Researcher: The target is antibiotic biosynthesis monooxygenase from Vibrio: MIHLLACFKAKSGKETELQQMLSAMVEPTKAEPGCLRYELFEDNGEEGHFIFNECFVDQSAFEEHQATAHFAHLIENVNDLISEEIKIITLSPIAS

The starting minibinder is: SEEEIRDYERAARMYAQALIPVERVLERLRAAGDDPAHFEEVLAIYEELLRRYEETLARLRAAQ

Predicted starting complex, target first:
């Protein structure tokens, strides 16, 4: 399984627009056969800091996610809304 | 401006990185004999975005 956090930081004044664009990813991504978890959070300590908690069945499923039309639409439009590079934190489960 | 250049550099990196998984999916589809058309369209989008952003970067850097 592939576990990751994807972190987005909005440009000042773009927080709502970024939140709306990221929220639109949730239902299409959950419909992907290889998606096991796709949840969007806002960091309560930092306005406009959004975090996806993601899980895919394997590397191929994660690559297919990145090749979807909804992912392409996000990547095409998100740059004008973010203040820094999208941070990907890959995770290994230790305890649950 | 420097901010504008940094924005375009970030976008170009994102598009270049996005090509990698799409190409891997296409390789798998073609090897399996599956229809690649949808992912070829996605690849073409990323290639065009990358091309446009790199051209704009060249103009912005030349104007500095």
């Amino acid at each position: 399984m592939i576990h990751l956090l994807a972190c987005f930081k909005a440009k000042s004044g773009k927080e709502t627009e970024l939140q709306q664009m990221l929220s639109a990813m949730v239902e299409p991504t959950k419909a992907e056969p290889g998606c096991l978890r796709y949840e969007l959070f806002e960091d309560n300590g930092e306005e406009g800091h959004f975090i996806f908690n993601e899980c895919f069945v394997d590397q191929s499923a994660f690559e297919e996610h990145q090749a979807t039309a909804h992912f392409a639409h996000l990547i095409e439009n998100v740059n004008d809304l973010i203040s820094e590079e999208i941070k990907i934190i890959t995770l290994s489960p230790i305890a649950s | 401006s420097e901010e504008e250049i940094r924005d375009y550099e970030r976008a170009a990196r994102m598009y270049a990185q996005a090509l990698i998984p799409v190409e891997r999916v296409l390789e798998r589809l073609r090897a399996a004999g599956d229809d690649p058309a949808h992912f070829e369209e996605v690849l073409a989008i990323y290639e065009e975005l990358l091309r446009r952003y790199e051209e704009t970067l060249a103009r912005l850097r030349a104007a500095q």

Modeller: All structures and binding effects here are computed, not measured.

Researcher: Does the D7→A + R13→K variant of the binder enhance binding to the target?

Modeller: No, it greatly reduces predicted binding. In the binder's first helix, D7 forms a salt bridge with target K11, and R13 with target E85. The candidate has no reliable placement on the target. Alanine removes a charge while lysine keeps one, so I suspect position 7, though the effects aren't separated. The starting sequence remains the working design.

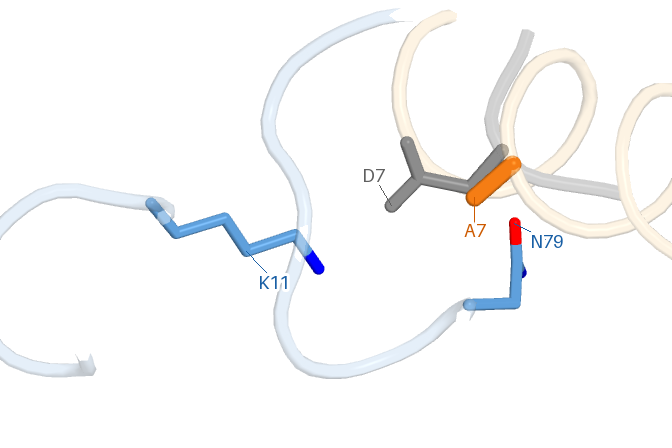
Binder D7→A is shown near target K11 and N79, with the old side chain in gray, the new one in orange and target residues in blue. The close-ups each come from a single predicted structure, whose polar contacts are dashed; the discussion ignores those that don't recur across predictions.

Researcher: Verdict on V22→S + F39→E?

Modeller: Strongly detrimental, by prediction. Binder V22 in the first helix and F39 in the second both rest against target A67. With serine and glutamate there, no convincing complex emerges. Surrounding a methyl group with polar side chains probably takes away hydrophobic contact.

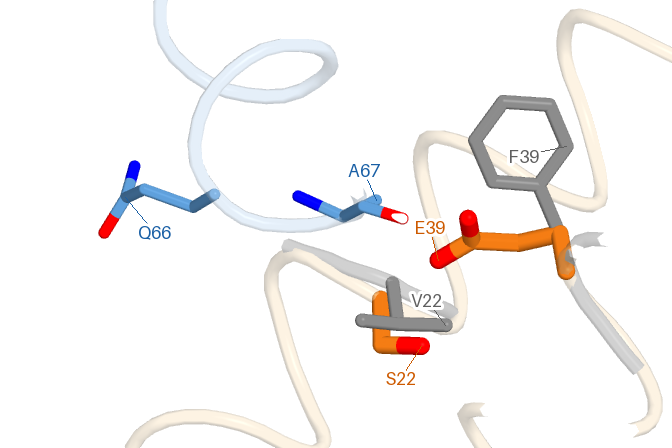
Binder V22→S + F39→E is laid onto the earlier design's pose, beside target Q66 and A67.

Researcher: Does D7→L + R28→K strengthen or weaken the complex?

Modeller: It weakens the modelled complex severely, leaving the binder's position uncertain. Leucine cannot reproduce D7's charge pairing with target K11. Binder R28, far along the same helix, touches target S60 and pairs with E63; lysine keeps its charge but has less reach and hydrogen-bonding capacity. Either replacement could be responsible.

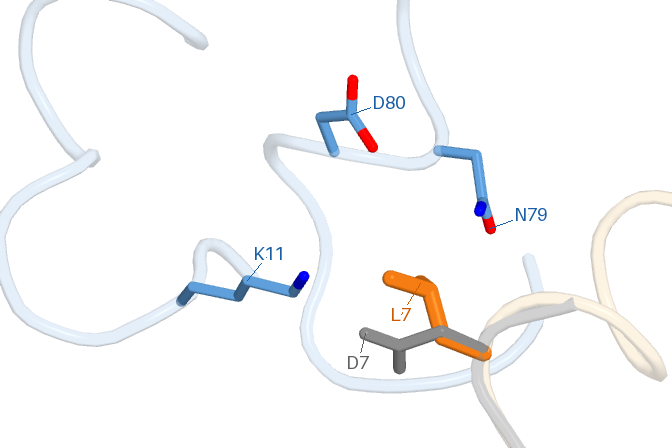
Binder D7→L is shown with target K11, N79 and D80.

Researcher: How is the thermodynamic favourability of binding affected by P21→Y?

Modeller: It is predicted to go down sharply. Binder P21 sits in the first helix against target E63 and Q66, and the tyrosine candidate finds no dependable fit. The large ring may not have room, or proline may shape the helix in a way this surface needs.

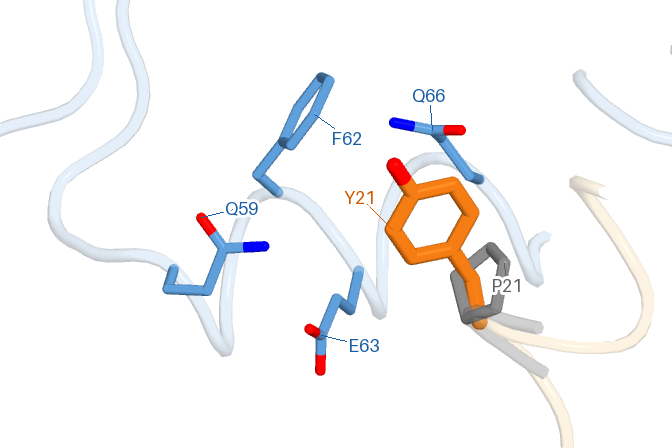
Binder P21→Y is shown with target Q59, F62, E63 and Q66.

Researcher: How would you describe the impact of V22→D on binding?

Modeller: Very negative, most likely, going by the prediction. Valine's contact with target A67 gives way to an uncertain binding arrangement, so changing binder position 22 alone is enough to upset the interface. Aspartate would presumably have to shed water beside a methyl group that cannot offset its charge.

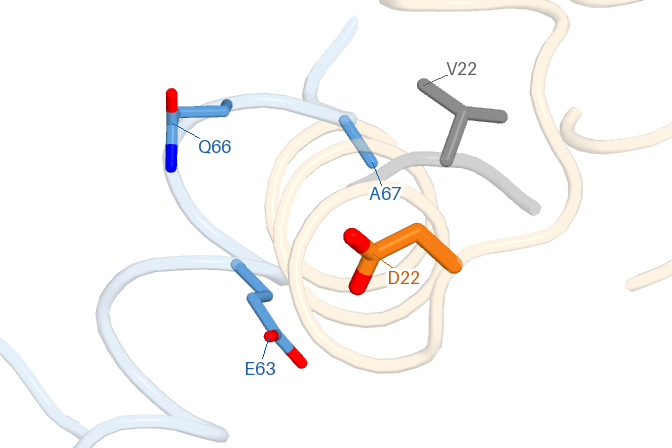
Binder V22→D is laid onto the earlier design's pose, near target E63, Q66 and A67.

Researcher: Does M14→E + L49→S enhance binding?

Modeller: No, computed binding falls steeply, and the binder has no well-defined position. Its M14 lies against target V78, N79 and I86, while L49 in the second helix lies against target E76. Putting a charge on a largely hydrophobic patch could be costly, as could shrinking leucine to serine.

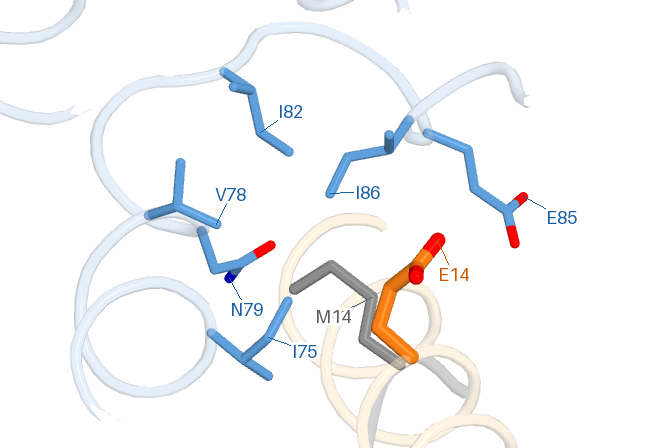
Binder M14→E is laid onto the earlier design's pose, with target I75, V78, N79, I82, E85 and I86.

Researcher: Verdict on A11→Y?

Modeller: Detrimental, as modelled. Binder A11 presses its small side chain against target N79, and with tyrosine the binding geometry becomes unreliable. I infer that the first helix passes too close to the target here to accommodate a ring.

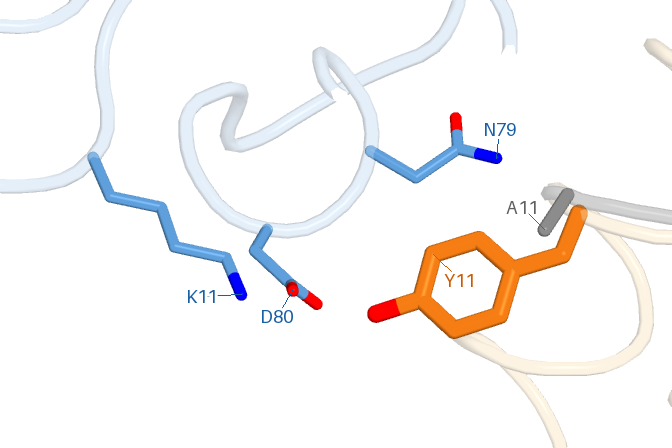
Binder A11→Y is shown with target K11, N79 and D80.

Researcher: Does A11→G strengthen or weaken the complex?

Modeller: It strengthens the predicted complex greatly. Where alanine touched target N79, G11 hydrogen-bonds to it through the binder's backbone, and binder M14 gains contact with target I75. Glycine usually costs helix stability, but removing the methyl group seems to permit a closer fit. This candidate becomes the working design.

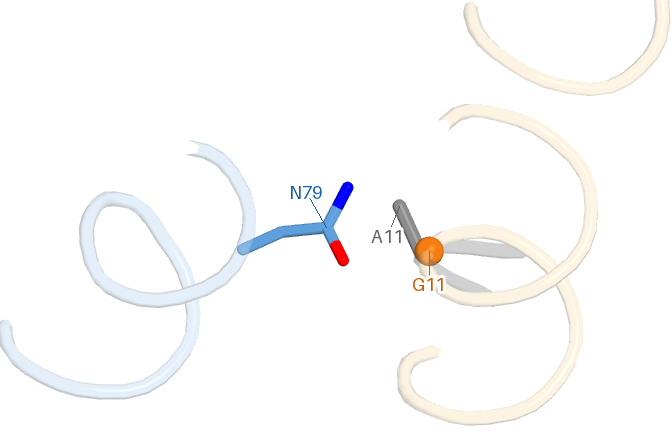
Binder A11→G is shown beside target N79.

Researcher: How is the favourability of binding affected by R13→K + L49→M?

Modeller: It is essentially unaffected in the prediction. Binder K13 keeps the salt bridge to target E85 and also rests against it, while M49 takes over leucine's contact with target E76. Binder M14 loses touch with target N79. Both replacements preserve the chemical character of their positions, which probably explains the tolerance. Neither is carried forward.

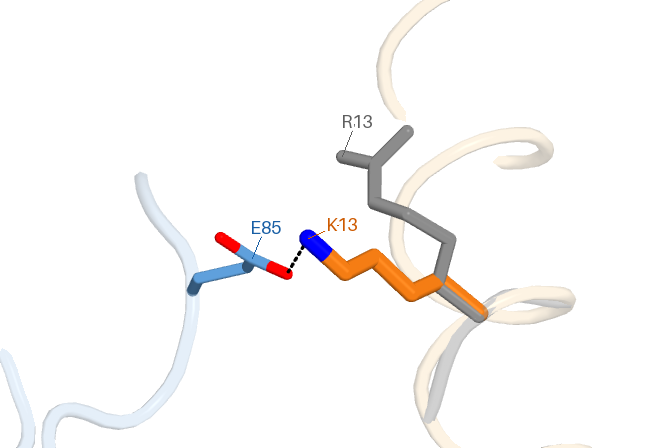
Binder R13→K is shown beside target E85.

Researcher: How would you describe the impact of V22→Y?

Modeller: Most likely very negative, as computed. Tyrosine still touches target A67 and adds a hydrogen bond to its backbone, and binder V25 now reaches A67 too. But binder Y15 loses its hydrogen bond to the backbone of target I75, and binder R28 and V42 come away from target S60 and A67, respectively. The ring appears to gain local contact at the expense of the wider fit, so valine stays.

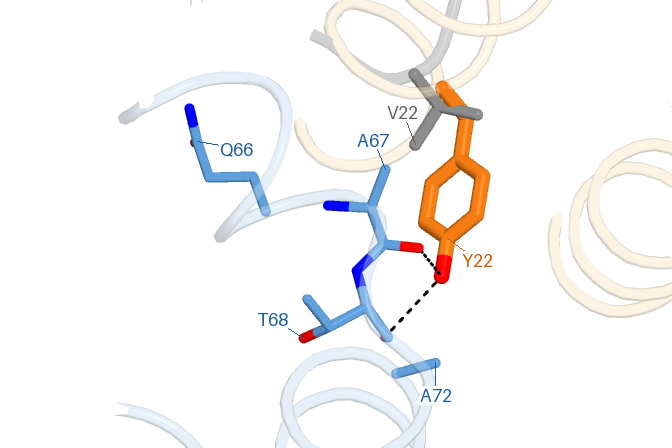
Binder V22→Y is shown with target Q66, A67, T68 and A72.

Researcher: Does M14→L enhance binding?

Modeller: Yes, it enhances predicted binding. Methionine touches target I75, V78 and N79, whereas leucine keeps only I75. Binder Y15 and Y46 also lose their hydrogen bonds to the target backbone at I75 and A72, so the contacts don't explain the gain. Leucine is still hydrophobic and has less flexibility to lose on binding, which may help. It joins G11 in the working design.

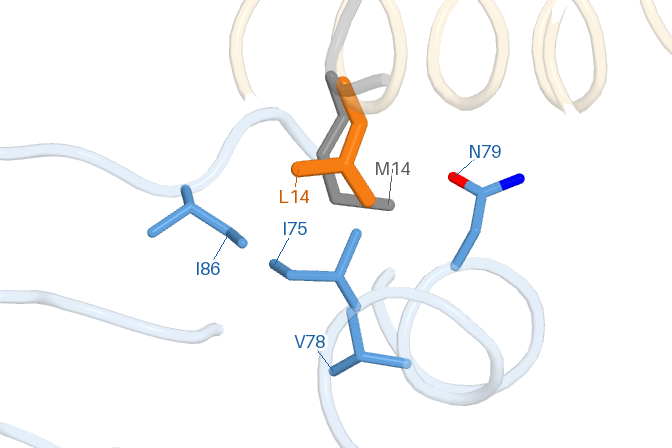
Binder M14→L is shown with target I75, V78, N79 and I86.

Researcher: Verdict on D7→S + H38→L?

Modeller: Predicted to be detrimental. Binder S7 retains the hydrogen bond from its backbone to target N79 but lacks the salt bridge to K11. In the second helix, binder H38 bonds to the backbone of target A67 and touches A69, while leucine makes no lasting contact. Either loss could matter, and neither replacement is kept.

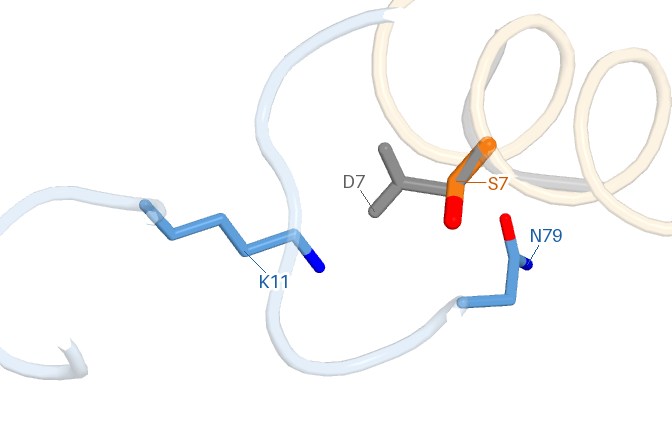
Binder D7→S is shown with target K11 and N79.

Researcher: Does R28→H + L49→F strengthen or weaken the complex?

Modeller: It is expected to weaken it substantially. Binder H28 no longer engages the target, giving up arginine's contact with S60 and salt bridge with E63. Binder F49 stays against target E76, and binder Y15 gains contact with E76 and hydrogen bonds to the target backbone at I75 and E76. Histidine being shorter and mostly uncharged is a plausible cause, but phenylalanine's bulk may contribute. The working design stands.

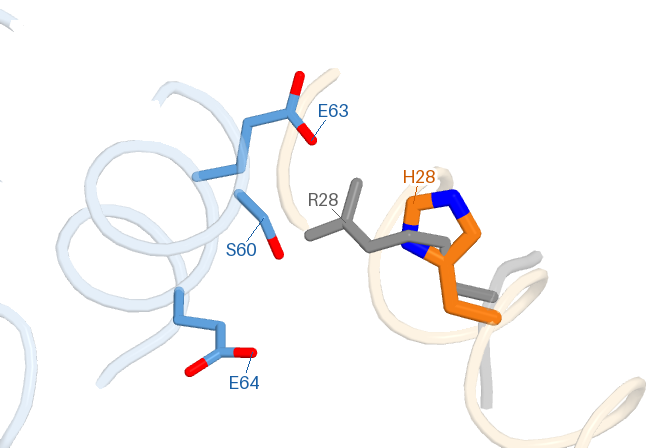
Binder R28→H is shown with target S60, E63 and E64.

Researcher: What happens to the favourability of binding with R10→T + Y46→V?

Modeller: It drops a long way in the prediction, with no trustworthy bound arrangement. Despite the like charge of target K11 nearby, binder R10 hydrogen-bonds to the target's N79 side chain and the backbones of N79 and I82, and lies along I82, E84 and E85. Binder Y46 covers target A72 and I75. Both new side chains are probably too short for those roles, and I can't apportion the loss.

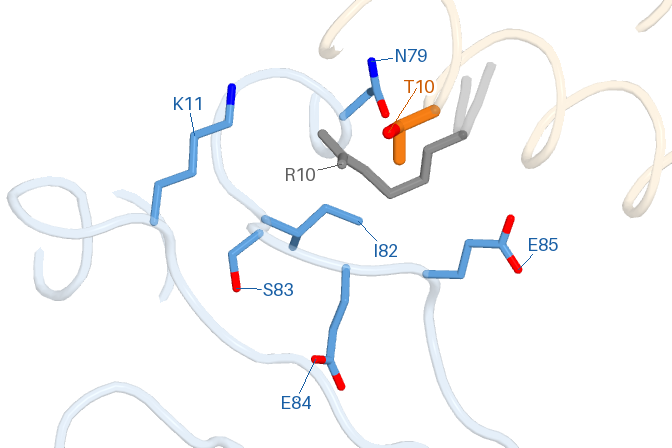
Binder R10→T is shown with target K11, N79, I82, S83, E84 and E85.

Researcher: How would you describe the impact of V42→I + I45→R?

Modeller: Positive, most likely, according to the prediction. Both sit in the binder's second helix. V42 only grazes target A67 and A72, and isoleucine extends that light contact to T68 and A69. Where I45 simply touched target E76, arginine forms a salt bridge with it. Binder V25 also gains contact with target A67. Charge pairing and fuller coverage may both help, and the pair enters the working design.

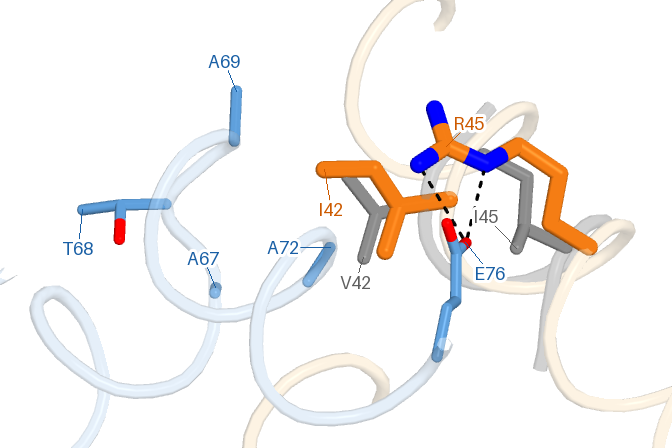
Binder V42→I + I45→R is shown with target A67, T68, A69, A72 and E76.

Researcher: Does F39→A + Y46→F enhance binding?

Modeller: Yes, modelled binding improves. Binder A39 gives up phenylalanine's contact with target A67, while F46 keeps tyrosine's contacts with target A72 and I75 and adds E76. Binder I42 now settles against target T68 and A72, and binder R28 gains a salt bridge with target E64. Trimming a ring and a hydroxyl may let the helices seat better, though neither replacement can be credited alone. Both are carried forward.

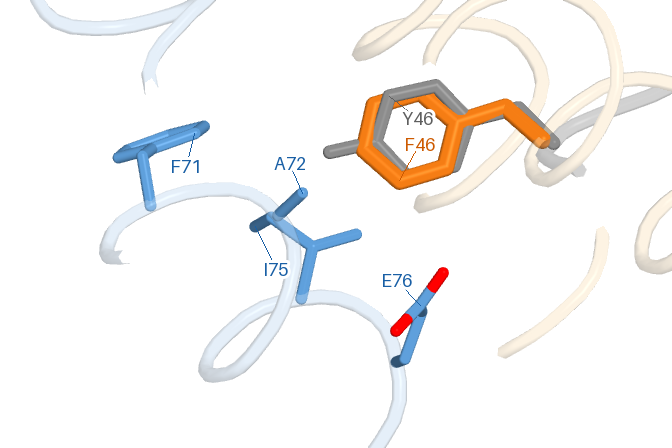
Binder Y46→F is shown with target F71, A72, I75 and E76.

Researcher: Verdict on R24→M?

Modeller: Roughly neutral, as computed. Binder R24, in the first helix, both touches target E63 and forms a salt bridge with it; methionine preserves only the packing. The bridge may be dispensable because binder R28 also pairs with E63. The working design keeps arginine.

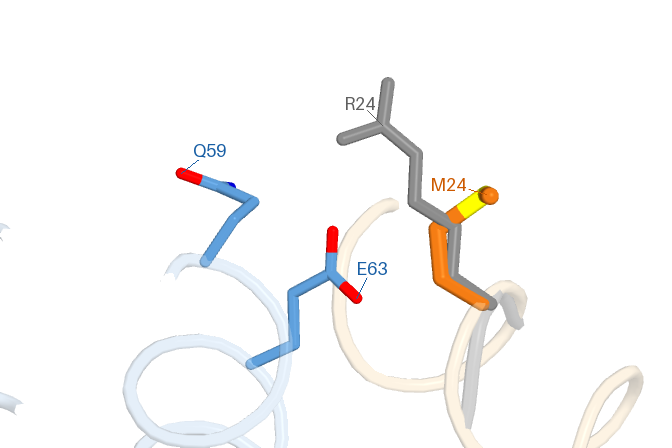
Binder R24→M is shown with target Q59 and E63.

Researcher: Does Y15→P strengthen or weaken the complex?

Modeller: It weakens the predicted complex drastically. Binder Y15 rests on target I75, whereas the proline candidate cannot be placed with confidence. Proline removes both the aromatic surface and a backbone hydrogen-bond donor, so it may distort the first helix as well as lose the contact. Tyrosine stays.

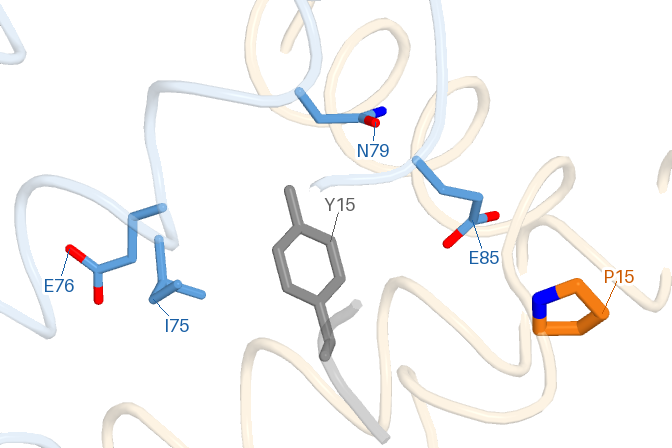
Binder Y15→P is laid onto the earlier design's pose, with target I75, E76, N79 and E85.

Researcher: Which design is best overall?

Modeller: The one carrying A11→G + M14→L + F39→A + V42→I + I45→R + Y46→F. It has a confidently modelled interface and is predicted to bind far better than the start. Its sequence is: SEEEIRDYERGARLYAQALIPVERVLERLRAAGDDPAHAEEILARFEELLRRYEETLARLRAAQ

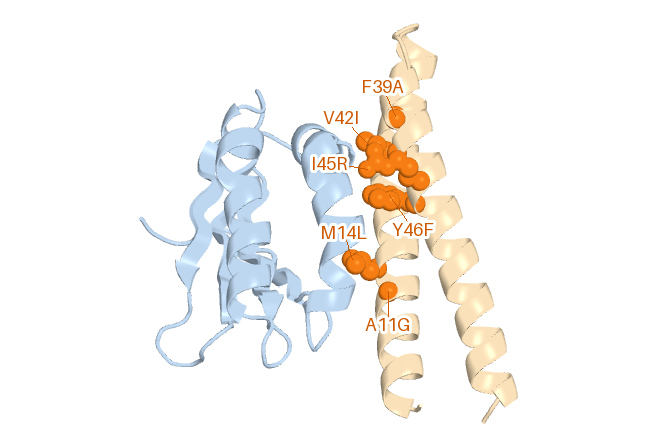
The whole final complex is shown with the target in pale blue, the binder in pale orange and the side chains that differ from the start as orange spheres.

Researcher: What does this target want from a binder?

Modeller: The predictions favour a closely fitted nonpolar centre with matching charges around it. Facing target N79, glycine does best of the residues tried at binder position 11. Target I75 is covered by binder L14, Y15 and F46, with binder I42 alongside on target T68 and A72. Target A67 suits a modest hydrophobic side chain such as binder V22, supported by P21 and V25 on the neighbouring surface. A ring at binder position 39 appears unnecessary, at least with F46 present.

Around that centre, the favoured design sets binder D7 against target K11, arginine or lysine at 13 against target E85, R28 against target E63 and E64, and R45 against target E76, where leucine or methionine at 49 adds packing. Binder R10 hydrogen-bonds to target N79 and I82. Those preferences are less certain because they come from paired replacements, and the charge at binder position 24 seems optional.

The predictions argue against tyrosine at binder positions 11, 21 and 22, small polar or acidic residues at 22, and proline at 15. More tentatively, they disfavour an acid at 14, removing the acid at 7, and shortening R10, R28 or the aromatic side chain at 46.